User: What is the target, and where does the binder sit?

Model: It is beta-phosphoglucomutase from the Terrabacteria group, possibly just one domain. The site is a helical surface and its neighboring loops. All structures and binding outcomes here are computed predictions, not measurements.

User: Here is the target: MKLVIFDLDGVIVSTDELHYQAWKRIAEQETIPFDRNINNRLRGVSRKESLEIILSYSPKQYTKNQKEVLMEQKNAYYVSSLKDLTSQDILPGVTEVLKELKQRKIKVSIASSSKNARLILKQIGLLDVFDSIVDGNMITHSKPHPEVFQQAAQALKVPCENALVVEDARSGIDGALKANMLAIGIGDAARYDKCHFKILALNELIPILEKISVKQCSRHSLKKGEL

And the starting 86-residue minibinder: QSNSSAEELASMDRMIQILADLIRNNGNGDAKEARELLEQLYELRAKFRRSGDDDDDDDDDEEFEELFRRFMKLMRQVFGDDDDRY

Predicted structure:
């Protein structure tokens, strides 16, 4: 393996609390009951669907324009809170794994559907660590479309068979598979049957890379012996 | 029609609040366009309130739609068109 492509949210950093607080502000403004149980229904759905779920708890009717304003207002709250992120918001094991990959001369990349990925990376002190960053401003299709992963590998001129993806979402695993890349599930994706590997902590990545490297070496040695 | 005016006033109040917060938090960056739009929204809101007994002011509705379009464009320029799943 010559490249590890990381999803940002749920792998490098968690922004779940910031999203929860932004939606909570919207719900309070609209006099809608909102708690962590309702927030759990928002996992893995779009901003538009999230708003529709929240508004389903209100007897009030909302026009298309009112919904659009609420979505922009939620995004503004969320983006404004990103400046409060620090290196303390880096998920466990991330810094150590990134250092180890650099020592092994394995390239590292971000592939995120978020248009705020670079701001997040800047706030947590990791902006300059990654060899390539593909964010929501650079893609036409979100996960599970493979575009974000393909662009991350293409920017570094690494073939898909030499790239490995770490993802916490089923849609990201599906995108990696469609890109013909190895897929490692962490978090919620650690229960997804389509993953090639499943981990509970990011430090488990290093033994997996060593195991893959030994197999690739053995196959090349056999081919050379034939000549 | 009269219900539309109340909905438009409520929408303007929301947009005004958002723009005021943007100006407060962003200093001189994108604040120039936000200030211009905020002033126009204040003027239109005052016009809706002063002309409240005039039921035939369709030009105000057209101005509202134009200011709304400019607001949406500005928000996407400042915060991005984020396709995040939350």
């Amino acid at each position: 393996m010559k490249l590890v492509i990381f999803d940002l949210d749920g792998v490098i950093v968690s922004t779940d609390e910031l999203h929860y607080q932004a939606w909570k502000r919207i719900a309070e403004q609209e006099t809608i009951p909102f708690d962590r149980n309702i927030n759990n229904r928002l996992r893995g759905v779009s901003r538009k669907e999230s708003l529709e779920i929240i508004l389903s708890y209100s007897p009030k009717q909302y026009t298309k324009n009112q919904k659009e304003v609420l979505m922009e207002q939620k995004n503004a709250y969320y983006v404004s809170s990103l400046k409060d992120l620090t290196s303390q918001d880096i998920l466990p094991g991330v810094t150590e794994v990134l250092k180890e990959l650099k020592q092994r001369k394995i390239k590292v990349s971000i592939a995120s559907s978020s248009k705020n990925a670079r701001l997040i990376l800047k706030q947590i002190g990791l902006l300059d660590v990654f060899d390539s960053i593909v964010d929501g401003n650079m893609i036409t299709h979100s996960k599970p479309h493979p575009e974000v992963f393909q662009q991350a590998a293409q920017a570094l001129k690494v073939p898909c068979e030499n790239a490995l993806v770490v993802e916490d979402a089923r849609s990201g695993i599906d995108g990696a598979l469609k890109a013909n890349m190895l897929a490692i599930g962490i978090g919620d994706a650690a229960r997804y049957d389509k993953c090639h590997f499943k981990i509970l902590a990011l430090n488990e990545l290093i033994p997996i890379l060593e195991k893959i490297s030994v197999k690739q070496c053995s196959r090349h040695s056999l081919k050379k012996g034939e000549l | 029609q009269s219900n539309s005016s109340a909905e438009e006033l409520a929408s303007m109040d929301r947009m005004i609040q958002i723009l005021a917060d943007l100006i407060r938090n962003n200093g001189n960056g994108d604040a120039k366009e936000a200030r211009e739009l905020l002033e126009q929204l204040y003027e239109l809101r005052a016009k809706f309130r002063r002309s409240g007994d005039d039921d035939d002011d369709d030009d105000d509705d057209e101005e509202f739609e134009e200011l709304f379009r400019r607001f949406m464009k500005l928000m996407r320029q400042v915060f991005g068109d984020d396709d995040d799943r939350y």

How do they meet?

Model: The binder's R14 forms a salt bridge with target E30. Its I18, F68, M72, M75 and F79 lie along the target helix spanning N65 to V79, and its terminal Y86 reaches target H19 and L42.

User: The first round mutates the binder with N25V and L37I, in helices 1 and 2. Neither original residue holds a target contact. What happens?

Model: Predicted affinity rises, and this becomes the working design. Neither replacement engages the target, but binder R14 gains a hydrogen bond and packing with target Q73, and binder I18 reaches target E72. The pair may subtly reposition the helices.

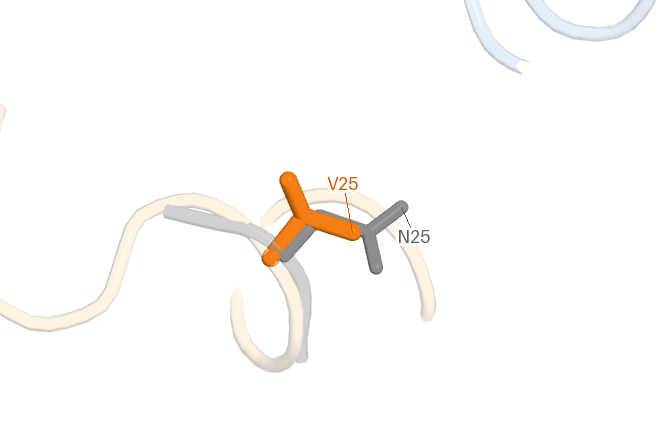
Binder N25V, overlaid on the new pose, with the old side chain gray and the new orange; target residues, blue in close-ups, are too distant to appear. In every panel, a dashed line is a polar contact in that particular model; some don't hold up in repeat predictions, and the text doesn't count them.

User: What about Q17R? This helix 1 glutamine also lacks a steady partner.

Model: Predicted affinity falls sharply. No reliable pose emerges, so contacts cannot explain why.

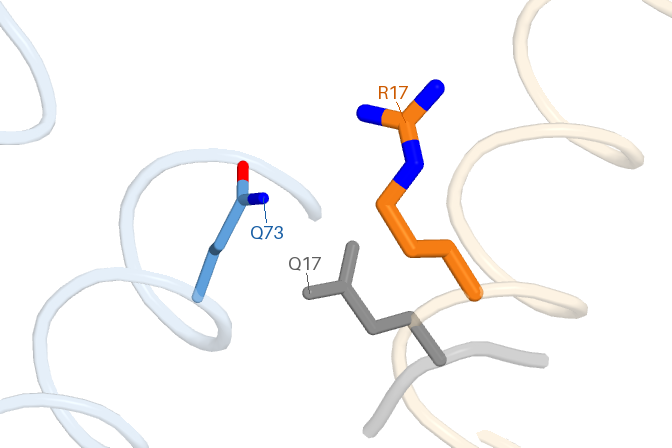
Binder Q17R with target Q73.

User: Next are Q77D and F79N in helix 3. Q77 has a backbone hydrogen bond with target K115, and F79 rests on target N75, A76 and V79.

Model: This is expected to be a weaker binder. D77 only grazes K115. N79 keeps V79 and adds a backbone hydrogen bond with target N116, while binder R14 loses target Q73. Reduced nonpolar packing may contribute, though either mutation could be responsible.

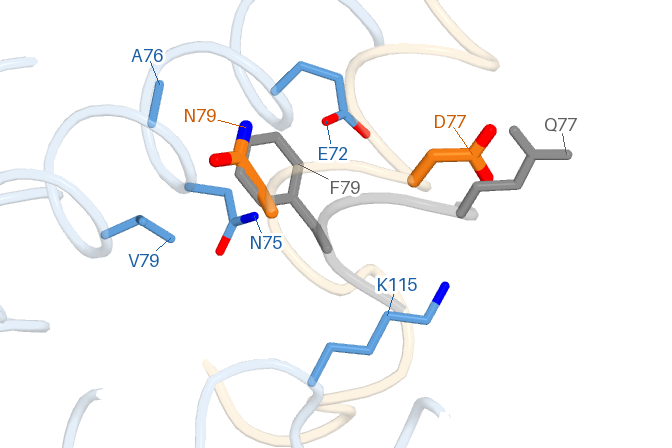
Binder F79N and Q77D with target E72, N75, A76, V79 and K115.

User: And F79H with R85N? F79 covers that same patch, while R85, in the tail, pairs with target D168 and touches A169.

Model: Predicted affinity falls steeply, leaving no trustworthy pose. Losing a hydrophobic ring, a salt bridge or both could account for it.

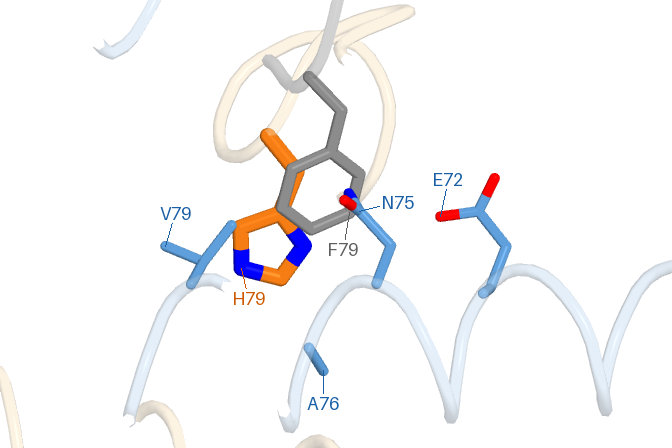
Binder F79H with target E72, N75, A76 and V79.

User: How does F79L fare on that patch?

Model: Predicted affinity falls. Leucine reaches the same target residues, but the binder loses its R14 contacts with target Q73 and its I18 contact with target E72. The larger, flat ring may seat the binder better.

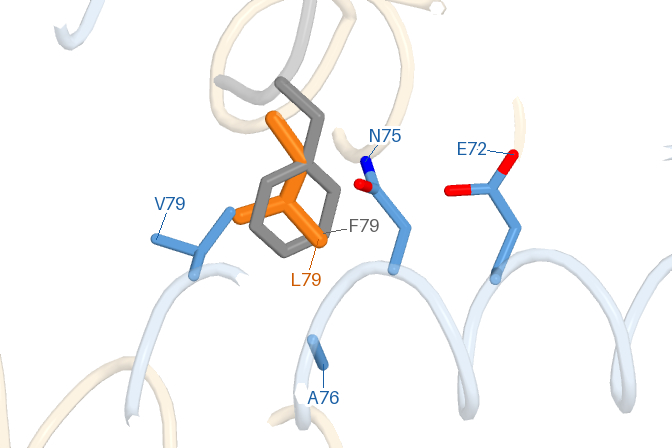
Binder F79L with target E72, N75, A76 and V79.

User: What if F79H alone replaces that ring?

Model: It is expected to be a far weaker binder, even with R85 intact. Histidine touches and hydrogen-bonds to target N75 but abandons A76 and V79. A polar ring apparently suits those nonpolar side chains poorly.

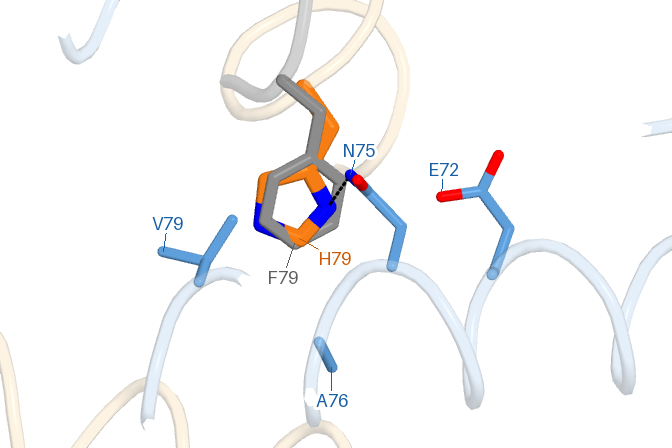
Binder F79H alone, with target E72, N75, A76 and V79.

User: E7L changes a helix 1 glutamate lying against target Q66.

Model: Predicted affinity falls. Leucine still meets Q66, and binder D82 gains hydrogen bonds to target S114 and N116, but helix 1 loses contacts with target E72 and Q73. Those losses may outweigh the gains.

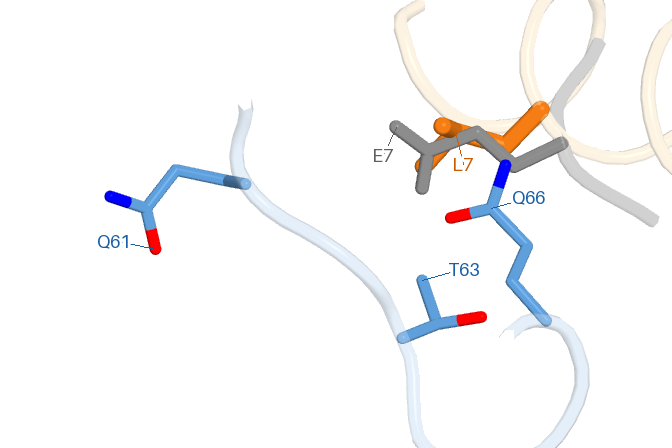
Binder E7L with target Q61, T63 and Q66.

User: What about F68L in helix 3, where the ring spans target N65 and V69?

Model: The result is expected to be a weaker binder. Leucine keeps N65 but misses V69, and the hydrogen bond from binder R14 to target Q73 disappears. Leucine is probably too short to cover both partners.

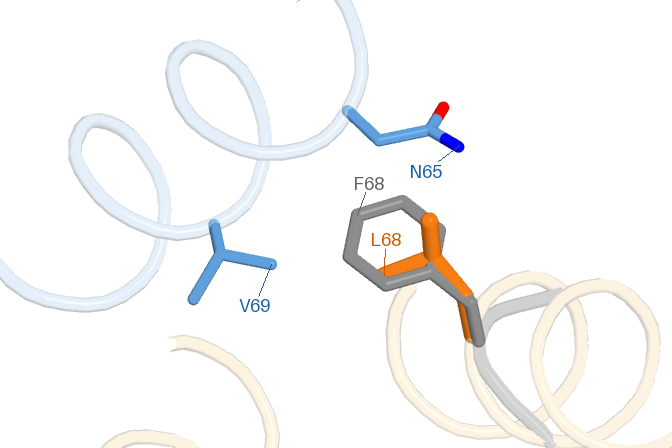
Binder F68L, overlaid on the new pose, with target N65 and V69.

User: D81G alters a tail residue with no lasting target contact.

Model: Predicted affinity falls a long way, and the pose becomes uncertain. Glycine might make the tail too flexible, but no contacts establish that.

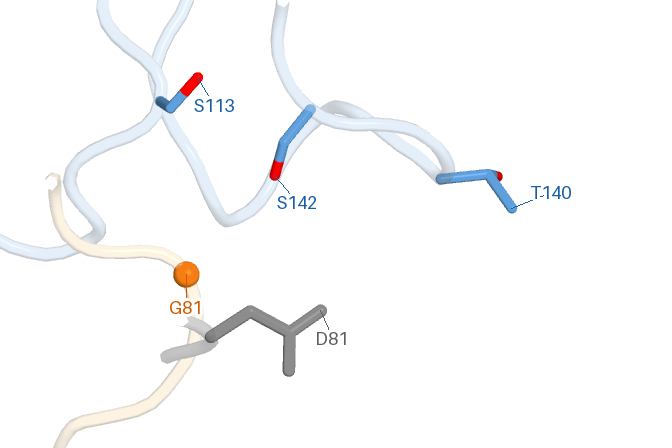
Binder D81G with target S113, T140 and S142.

User: Now F79L comes with Y86H. F79 sits on its helical patch. Y86 lies against target D16, H19 and L42, with backbone hydrogen bonds to V45 and K74.

Model: This is expected to be a much weaker binder, with no dependable pose. The drop exceeds that of F79L alone, suggesting histidine adds a cost, at least in this combination.

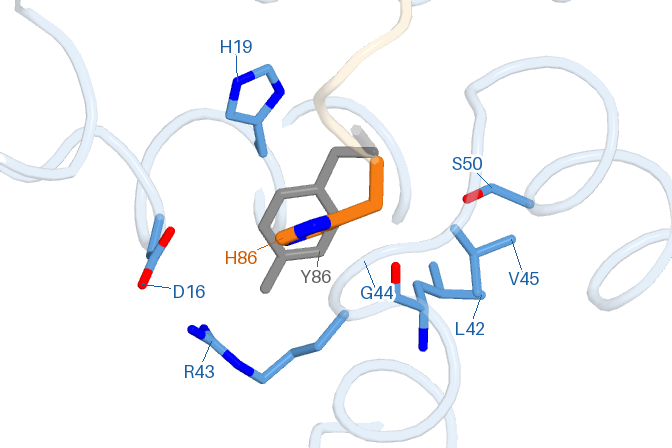
Binder Y86H with target D16, H19, L42, R43, G44, V45 and S50.

User: And Y86F, removing only the hydroxyl from that ring?

Model: Predicted affinity is essentially unchanged, so the working design keeps tyrosine. Phenylalanine retains the packing and the bond to target K74, though not the one to V45. The hydroxyl seems dispensable.

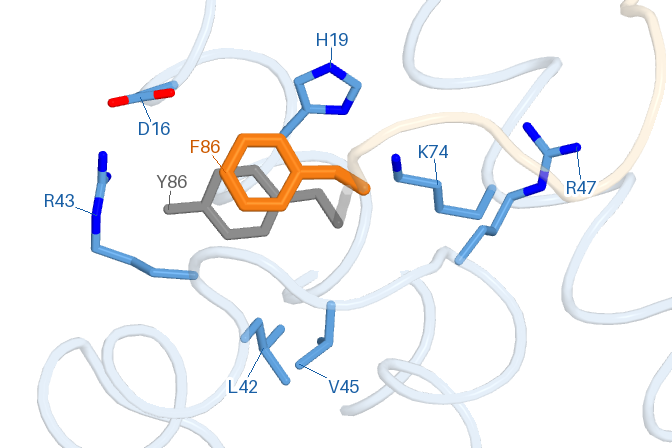
Binder Y86F with target D16, H19, L42, R43, V45, R47 and K74.

User: What about Q17R with V78T? Q17 has no steady partner, and V78, in helix 3, just brushes target K115.

Model: Predicted affinity falls. Neither new residue holds a contact, binder R14 loses target Q73, and binder M15 loses target V69. Why the pair costs less than Q17R alone is unclear.

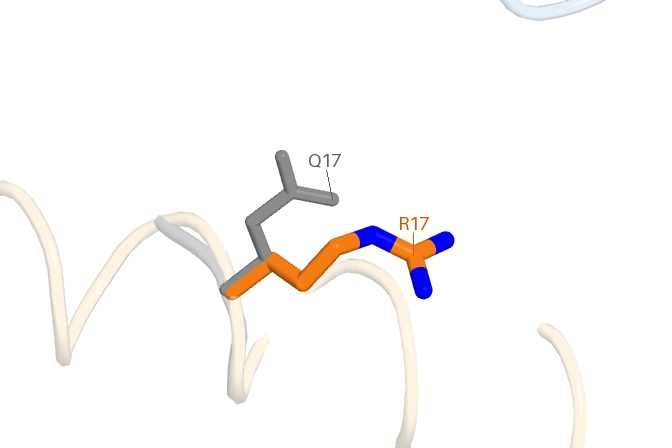
Binder Q17R, overlaid on the new pose, with no target residue close enough to draw.

User: Suppose V78Q alone replaces that valine beside target K115.

Model: It is expected to be a weaker binder. Glutamine finds no stable partner, and helix 1 loses contacts with target E72 and Q73. Valine may help indirectly, by supporting the binder's shape.

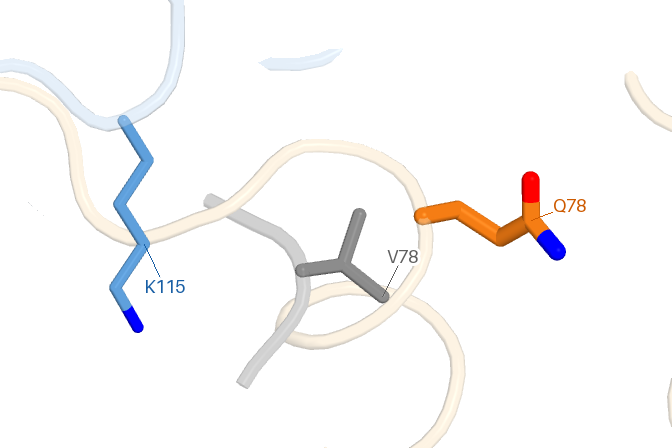
Binder V78Q with target K115.

User: Next come A10D and Y86P. A10, in helix 1, holds no target contact, while Y86 has its packing on target D16, H19 and L42.

Model: Predicted affinity rises, and both mutations enter the working design. D10 lightly touches target Q66. P86 gives up the ring's packing but makes backbone hydrogen bonds with target H19 and K74. Proline may stiffen the tail, although neither mutation can be credited separately.

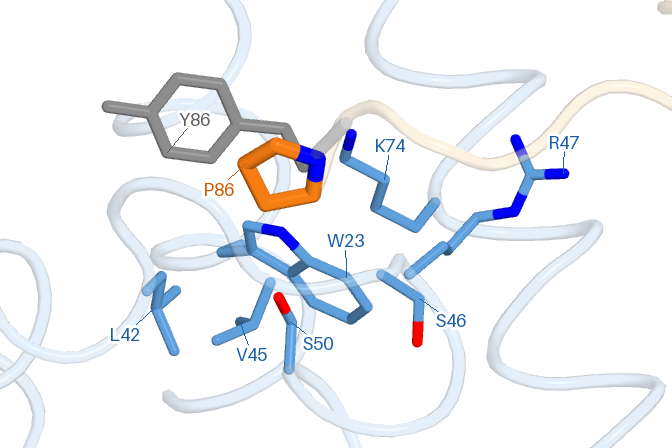
Binder Y86P with target W23, L42, V45, S46, R47, S50 and K74.

User: I18T changes the helix 1 isoleucine nestled against target E72 and Q73.

Model: Predicted affinity falls substantially. Threonine hydrogen-bonds to Q73 but loses E72, and the pose shifts, separating binder F79 from target N75's side of the patch and breaking binder P86's bond with target K74. Isoleucine's nonpolar bulk probably holds the alignment by resting on the carbon stems of those polar side chains.

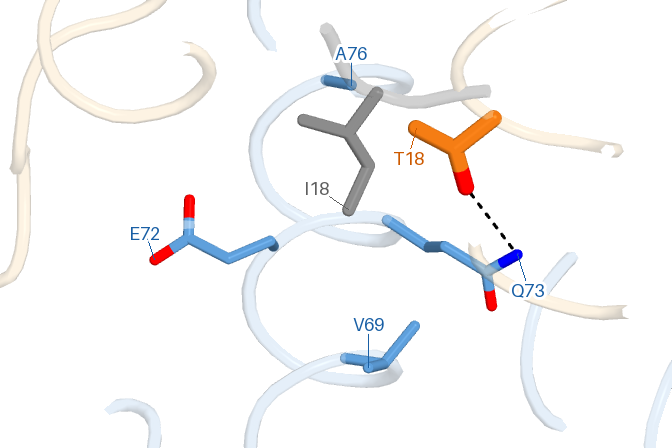
Binder I18T with target V69, E72, Q73 and A76.

User: How about M72R with P86Y? M72, in helix 3, lies across target E68 and E72, and P86 has those backbone bonds.

Model: This is expected to be a far weaker binder. R72 forms a salt bridge with E68 but loses methionine's packing, while Y86 returns to target D16, H19 and L42. Binder M15, I18 and F79 also shed contacts. Earlier designs accommodated tyrosine, so arginine is suspect, but its effect is not isolated.

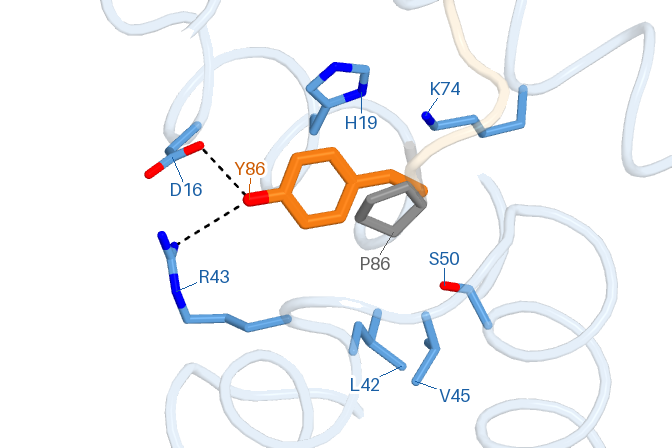
Binder P86Y with target D16, H19, L42, R43, V45, S50 and K74.

User: D10L replaces the aspartate that skims target Q66.

Model: Predicted affinity falls heavily, and no credible pose remains. Since alanine was tolerated, a bulky hydrophobic group may fit this polar edge poorly.

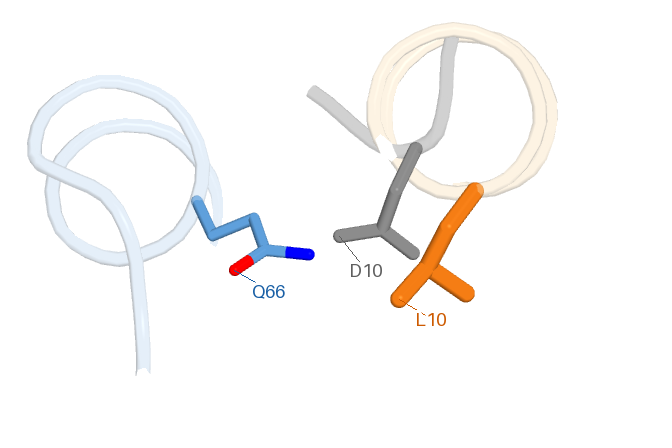
Binder D10L with target Q66.

User: And R14K? The arginine pairs with target E30 and leans on V69.

Model: It is expected to be a stronger binder and becomes the working design. Lysine preserves the salt bridge while lying against target V69, L70 and Q73, and binder E65 gains a hydrogen bond to target N65. The slimmer side chain may fit more snugly.

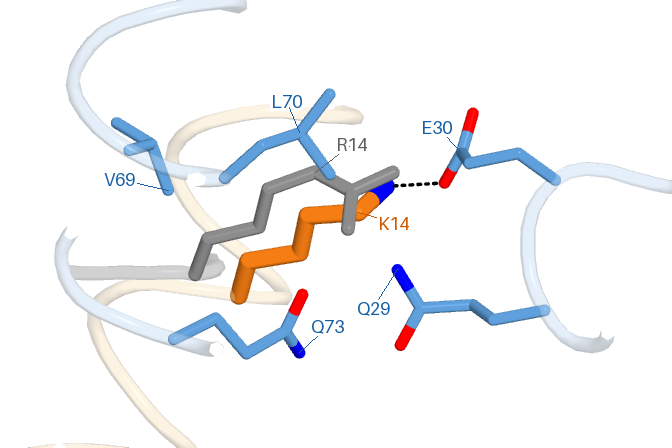
Binder R14K with target Q29, E30, V69, L70 and Q73.

User: Which design is best overall?

Model: The one carrying A10D, R14K, N25V, L37I and Y86P. It has a confidently modelled interface and is expected to be a far stronger binder than the start.

Its sequence is: QSNSSAEELDSMDKMIQILADLIRVNGNGDAKEAREILEQLYELRAKFRRSGDDDDDDDDDEEFEELFRRFMKLMRQVFGDDDDRP

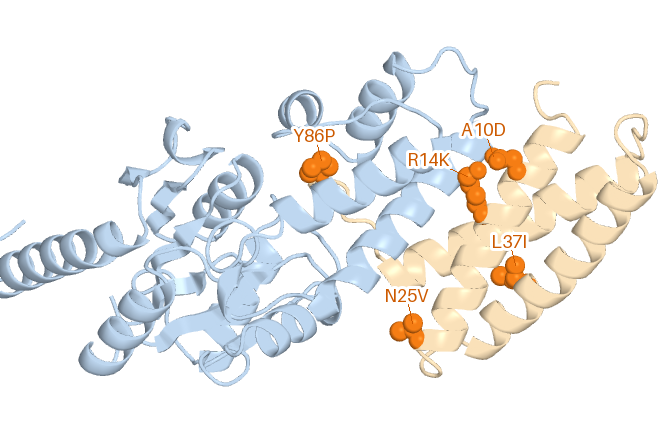
The final complex, with the target pale blue, the binder pale orange and the changed side chains as orange spheres.

User: What does this target want from a binder?

Model: The predictions favor nonpolar coverage of the target helix from N65 to V79. On the binder, that means phenylalanine at 68 and 79 and isoleucine at 18, supported by M15, F71, M72 and M75. Binder position 14 does best with lysine, which reaches target E30 while packing along the helix.

Polar residues suit the edges, where binder E7 and D10 meet target Q66. In the tail, binder D83 pairs with target R47 and binder R85 with target D168, while position 86 can make backbone bonds without an aromatic ring.

The predictions disfavor shrinking the hydrophobic anchors or trading their packing for a hydrogen bond. They also argue against leucine at binder positions 7 and 10, and against assuming that binder Q17, V78 and D81 are free to change because they make little contact.